Engineer: How does a small helical protein grip a surface that mixes acidic side chains, proline rings and exposed loop backbone? The target is 7,8-dihydroneopterin aldolase from Gammaproteobacteria.

Target sequence: MDSILIEGLEVDTIIGVHEHERNNRQPVVIDLELSVDITAAAQSDNLGDTVSYGDIARAVTALVEESRYQLVETLAERIATMVLADFDVEGVRVKVAKPAAVPNARTVAVSIERSA

Starting 76-residue minibinder: GEEEKMELLREKGNEIYDEFREYVEENDLSEDELRRARRDAHVEIGKAVKAFIEEFGLSESSASIILKEFLEKIKQ

Backbone model:
């Protein structure tokens, strides 16, 4: 299955269980891999024949900005659910990274995959 | 004590902030480059805060105060 990739969405949000995390926004990074057949758009060159990755990126950014979840697993699930419900894709792989989570690691992330 | 741990975290935060400020002042950054520089500094300060809580026993309330202090400095 073809895919559209949205990589490195940087969003500030409330995420985590600790007091300093409940009271201060922190950066997360979102990657999306959208399972969608791009054949029609590639043949027609018509905007109407493709999924709007711009609209998906804006919707995901807003969801994350407004969220206050404790667990990155929960945030990832909510993103996947919204994308599948609101956009015409066959599936989505969502990665949510929390770069400050482990001081001596580059980042920590959860990755999930969900299908329509 | 707690006060000594806060001062050590401030010292670490000042190191991060000084590197960020020097980078911004010495380079002609685009809006996107400046946004990324601020985000990188934010992440480094967050890591320092987490380390002082977990490894050095700084309280959450003290850590939150210092975190807010540096986040405000970065945005200016």
């Amino acid at each position: 299955m073809d895919s559209i990739l949205i990589e490195g969405l940087e969003v500030d949000t409330i995420i985590g269980v600790h007091e300093h995390e409940r009271n201060n926004r922190q950066p997360v990074v979102i990657d999306l891999e959208l399972s969608v057949d791009i054949t029609a758009a590639a043949q027609s060159d018509n905007l109407g024949d493709t999924v709007s990755y711009g609209d998906i990126a804006r919707a995901v950014t807003a969801l994350v900005e407004e969220s206050r979840y404790q667990l990155v697993e929960t945030l990832a699930e909510r993103i996947a659910t919204m994308v599948l419900a609101d956009f015409d894709v066959e599936g989505v792989r969502v990665k949510v990274a929390k770069p400050a989570a482990v001081p001596n690691a580059r980042t920590v992330a959860v990755s999930i995959e969900r299908s329509a | 004590g707690e006060e000594e741990k806060m001062e050590l975290l401030r010292e670490k935060g000042n190191e991060i902030y000084d590197e960020f400020r020097e980078y911004v002042e010495e380079n002609d950054l685009s809006e996107d480059e400046l946004r990324r520089a601020r985000r990188d500094a934010h992440v480094e300060i967050g890591k320092a805060v987490k380390a002082f809580i977990e490894e050095f026993g700084l309280s959450e309330s003290s850590a939150s105060i210092i975190l807010k202090e540096f986040l405000e400095k970065i945005k200016q």

Analyst: It has to pair polar groups while covering nonpolar ones. All structures and binding effects here are computed, not measured. Each mutant is compared with the parent sequence, the best design so far.

Engineer: Would the binder mutation I53K be expected to raise or lower binding?

Analyst: Lower it sharply, most likely. I53, on helix 2, rests against target H20, and the mutant has no reliable docked position. Lysine probably puts a charge where that ring favors nonpolar cover.

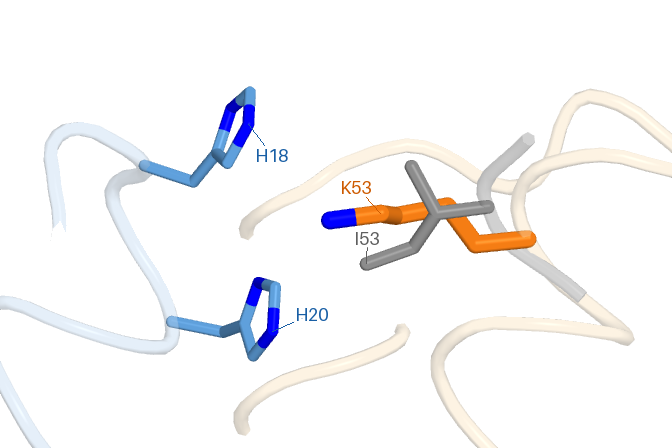
I53K overlaid on the parent's pose, with the old side chain gray, the new orange, and target H18 and H20 blue. In every panel, a dashed line is a polar contact in that particular model; only those that persist from model to model count as bonds in the text.

Engineer: Is E60K better, worse or the same?

Analyst: Far worse, by prediction. E60, on helix 3, hydrogen-bonds to target H20 and the backbone of E19 and H20. Lysine cannot accept hydrogen bonds, which may be why no convincing complex emerges.

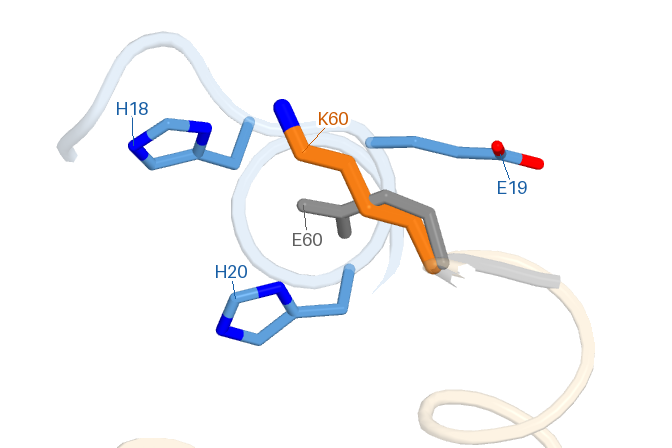
E60K overlaid on the parent's pose, beside target H18, E19 and H20.

Engineer: Would ordering H42N give me a better binder?

Analyst: No, a much worse one is predicted. H42, on helix 2, hydrogen-bonds to the target's R25 backbone and lies against Q26 and P27. The mutant's placement is uncertain; asparagine may be too small to do both jobs.

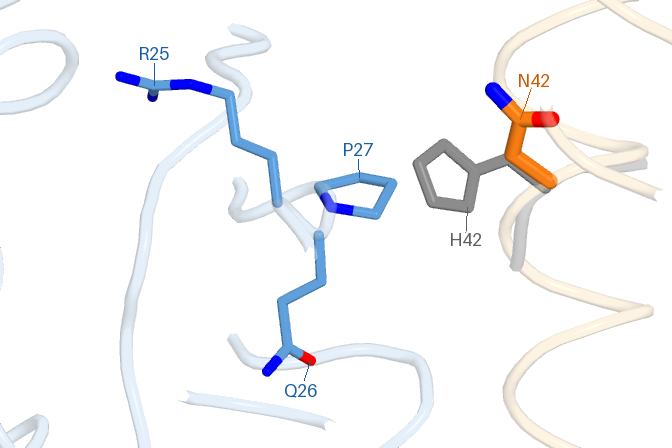
H42N overlaid on the parent's pose, near target R25, Q26 and P27.

Engineer: How would you describe the impact of K47M?

Analyst: Strongly negative, as modelled. K47, on helix 2, touches target A100 and P103 and hydrogen-bonds to the A105 backbone. Methionine offers similar length but no side-chain donor, perhaps explaining why the mutant finds no dependable fit.

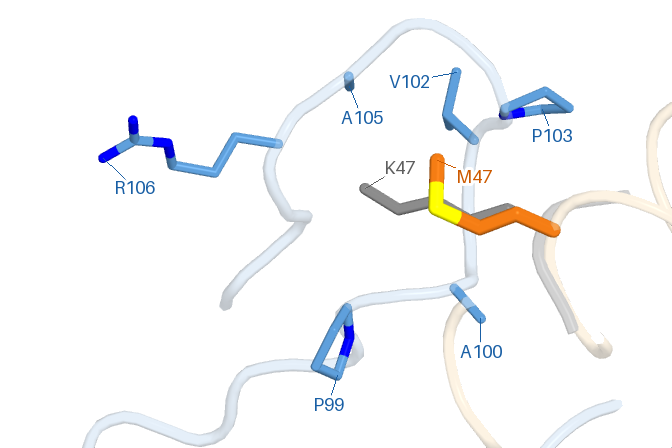
K47M beside target A100, P103 and A105.

Engineer: Should V43I raise or lower binding?

Analyst: Neither; predicted binding is about unchanged. Both side chains reach from helix 2 to target P27, P99 and A100, so the extra carbon seems to add little. Valine stays.

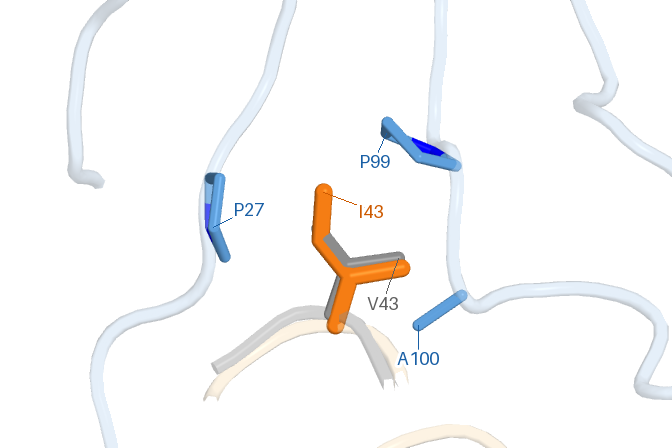
V43I among target P27, P99 and A100.

Engineer: Is G46W better than the parent sequence, worse or the same?

Analyst: Better, by prediction, and it is carried forward. G46, on helix 2, only grazes target A100. Tryptophan spreads across target H20, E21 and N24 through P27, and hydrogen-bonds to the R25 backbone. Its broad ring probably fills vacant space while supplying a donor. Elsewhere, binder R36 and K50 gain salt bridges to target E10 and E21 respectively, although binder K47 loses its backbone bond.

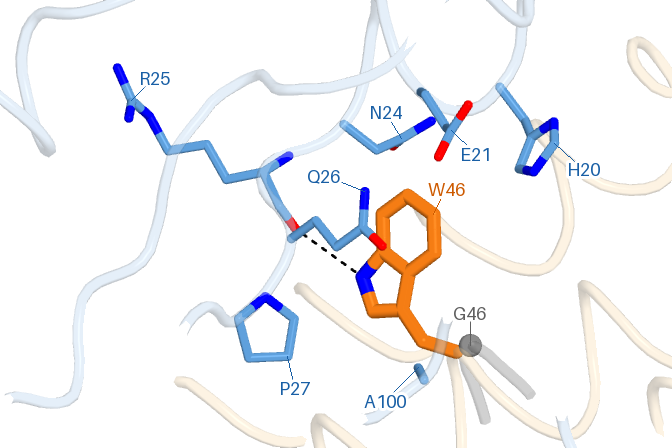
G46W with target H20, E21, N24 through P27, and A100.

Engineer: Would ordering E60I improve on what I have now?

Analyst: No, expect a far worse binder. In this parent, E60 hydrogen-bonds to target H18 and the E19 backbone, despite sitting near E19's negative charge. Isoleucine removes that repulsion but cannot make those bonds, plausibly why no trustworthy docking results.

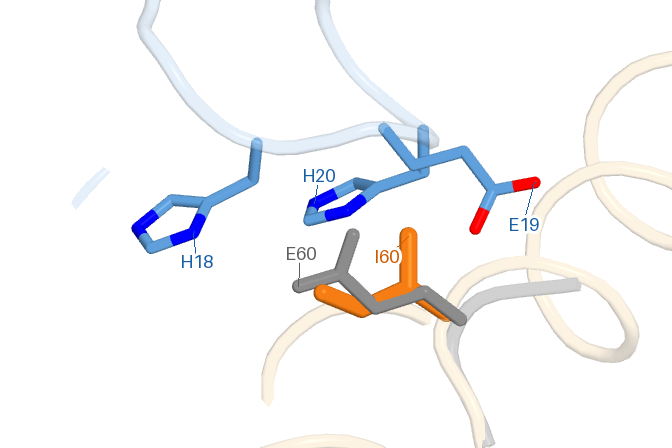
E60I overlaid on the parent's pose, near target H18, E19 and H20.

Engineer: What impact does K47R have?

Analyst: Negligible, as computed, so lysine stays. K47 touches target A100 and P103. Arginine keeps the A100 contact and hydrogen-bonds to the backbone of P99, P103 and A105. Those bonds may merely repay the cost of displacing water.

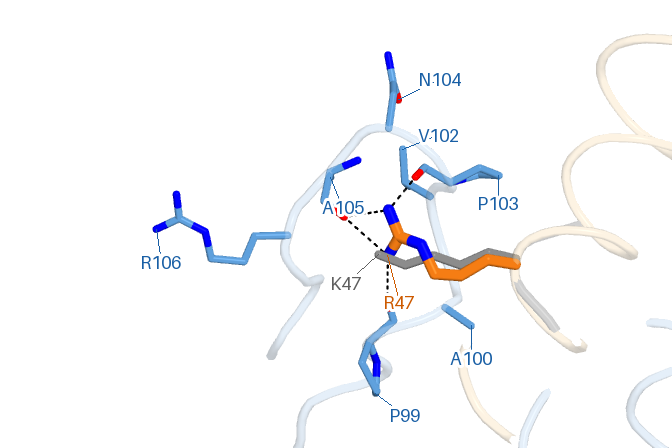
K47R beside target P99, A100, P103 and A105.

Engineer: Would you expect H42W to raise or lower binding?

Analyst: Neither; modelled binding holds about level, and histidine stays. H42 touches target D12 and P27 and bonds to the R25 backbone, while tryptophan retains only P27. New hydrogen bonds from binder K47 and K68 may compensate.

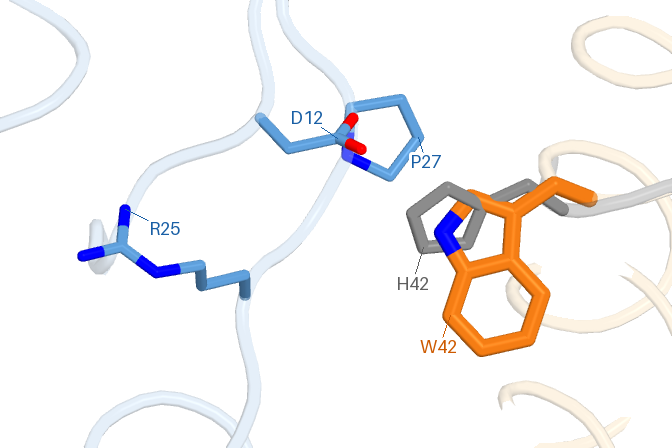
H42W near target D12, R25 and P27.

Engineer: Does E60S come out better, worse or the same?

Analyst: Better in the predictions, so it joins G46W in the parent sequence. Serine gives up glutamate's bond to target H18, keeps one to the E19 backbone, and adds bonds to H20's backbone and ring. A small hydroxyl apparently suits this spot as lysine and isoleucine do not, while avoiding repulsion from E19. Binder K50 also shifts from target H20 and E21 to the A101 backbone.

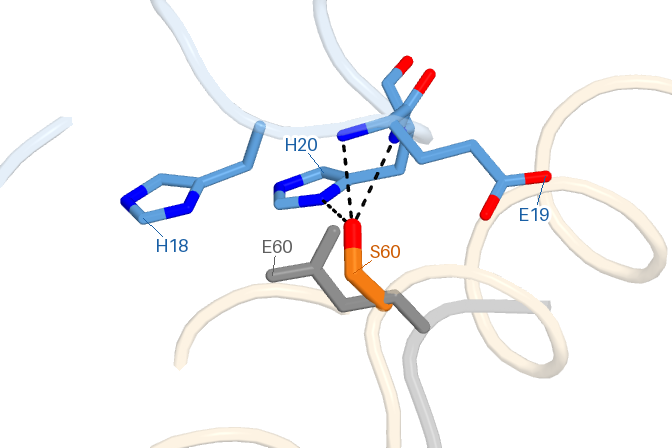
E60S beside target H18, E19 and H20.

Engineer: Would ordering H42W on this parent give me a better binder?

Analyst: No, a worse one is predicted. Tryptophan keeps histidine's contacts with target P27 and the R25 backbone but loses D12. Binder K50 also loses its bond to target A101. The contacts do not clearly explain why this parent tolerates the mutation less well.

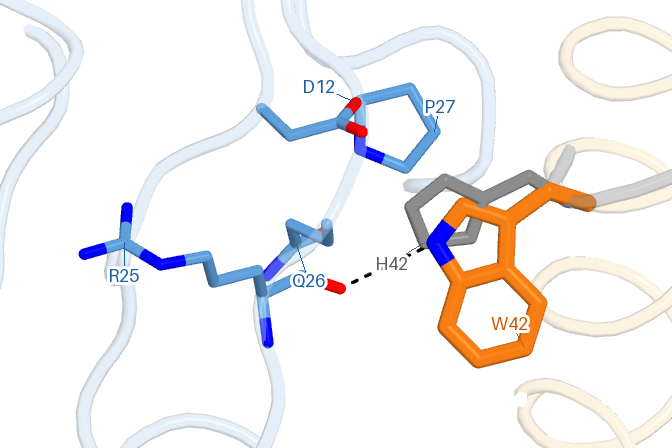
H42W with target D12, R25, Q26 and P27.

Engineer: How would you describe the impact of K47R now?

Analyst: Negligible again, by prediction. Lysine touches only target A100; arginine adds bonds to the backbone of P99, P103, A105 and R106. Extra hydrogen bonds need not bring a net gain, and lysine stays.

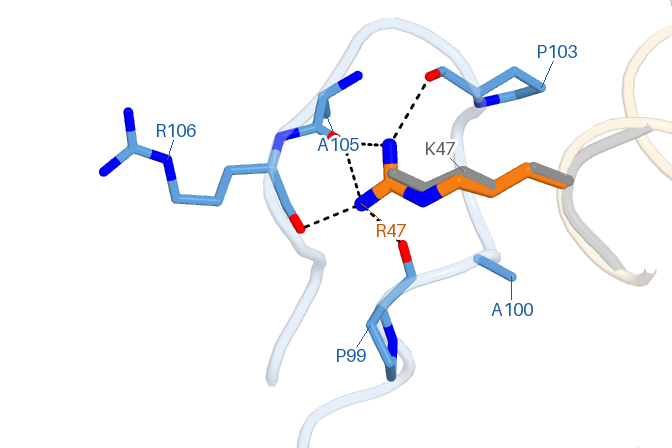
K47R near target P99, A100, P103, A105 and R106.

Engineer: Is G13A expected to raise or lower binding?

Analyst: Neither, most likely. This helix 1 position makes no lasting target contact as glycine or alanine, and glycine remains.

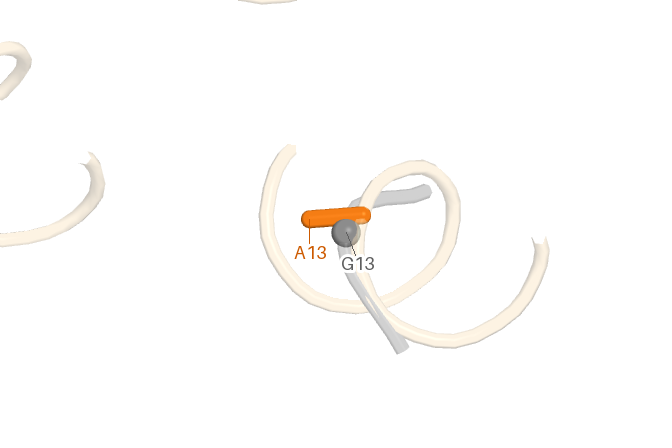
G13A, with no target residue close enough to draw.

Engineer: Is K50I better, worse or the same?

Analyst: About the same, as modelled. K50, on helix 2, bonds to the target's A101 backbone and touches P103. Isoleucine lies against A100, A101 and P103, so nonpolar contact may offset the lost bond. Lysine is kept.

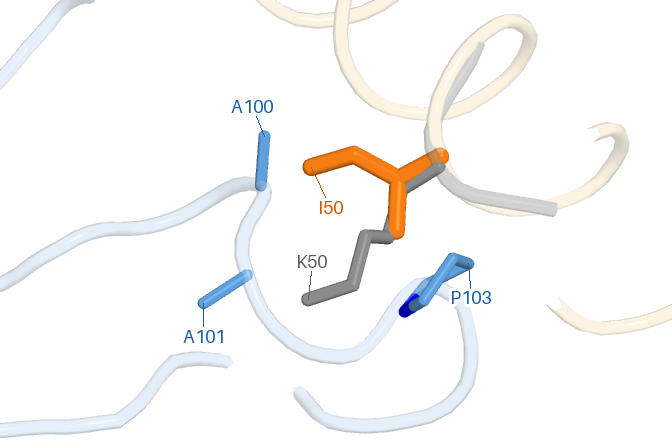
K50I beside target A100, A101 and P103.

Engineer: Would ordering K47M on the current parent get me a better binder?

Analyst: No, predicted binding is worse. Both residues touch target A100, though binder K50 loses its bond to the A101 backbone. With methionine unfavorable in both backgrounds and arginine tolerated, this position seems to prefer a positive, hydrogen-bonding tip.

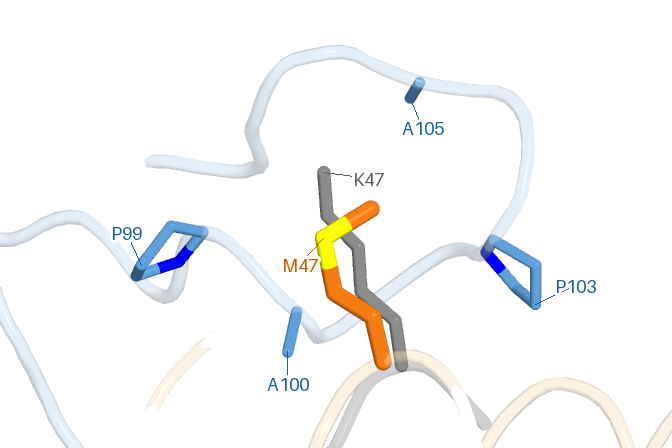
K47M near target P99, A100, P103 and A105.

Engineer: What is the impact of R39H?

Analyst: Negligible, as computed, so arginine stays. R39, on helix 2, forms a salt bridge with target D12, bonds to the V11 and V28 backbone, and touches E10 and P27. Histidine retains only E10, but a new bond from binder H42 to target D12 may compensate.

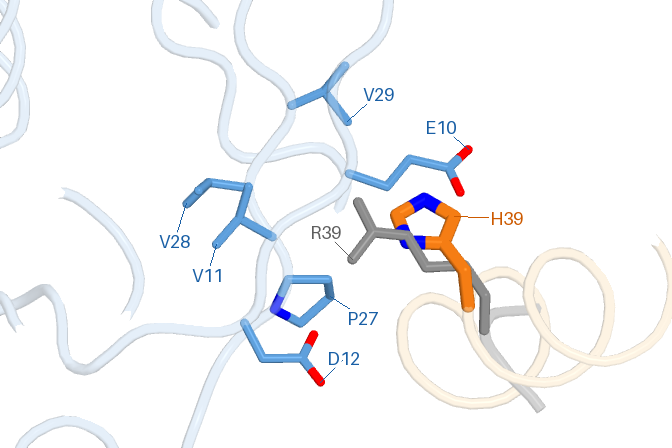
R39H with target E10, V11, D12, P27 and V28.

Engineer: Which design is best overall?

Analyst: The one carrying G46W and E60S. It is predicted to bind far better than the starting design, with a confidently modelled interface.

Final sequence: GEEEKMELLREKGNEIYDEFREYVEENDLSEDELRRARRDAHVEIWKAVKAFIEEFGLSSSSASIILKEFLEKIKQ

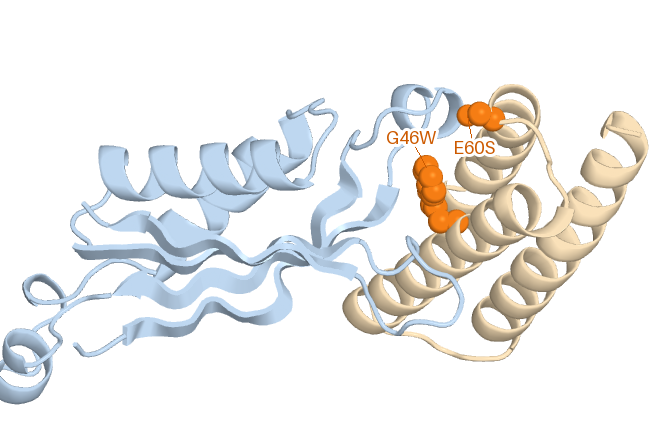
The final complex, with the target pale blue, the binder pale orange, and the G46W and E60S side chains as orange spheres.

Engineer: So what does this target want from a binder?

Analyst: The predictions favor rings that also hydrogen-bond at binder positions 46 and 42, tryptophan and histidine respectively, covering target P27 and engaging the R25 backbone. Around target H20, they favor nonpolar I53 and a small, neutral hydroxyl at 60. Binder position 47 suits lysine or arginine beside target A100. Binder R36 and R39 pair with target E10 and D12, though position 39 tolerates histidine, just as 43 and 50 tolerate isoleucine.

They argue against lysine at 53, lysine or isoleucine at 60, methionine at 47, and asparagine at 42. Tryptophan at 42 is neutral or harmful depending on the parent sequence, so a tolerated mutation needs reassessing when the rest of the interface changes.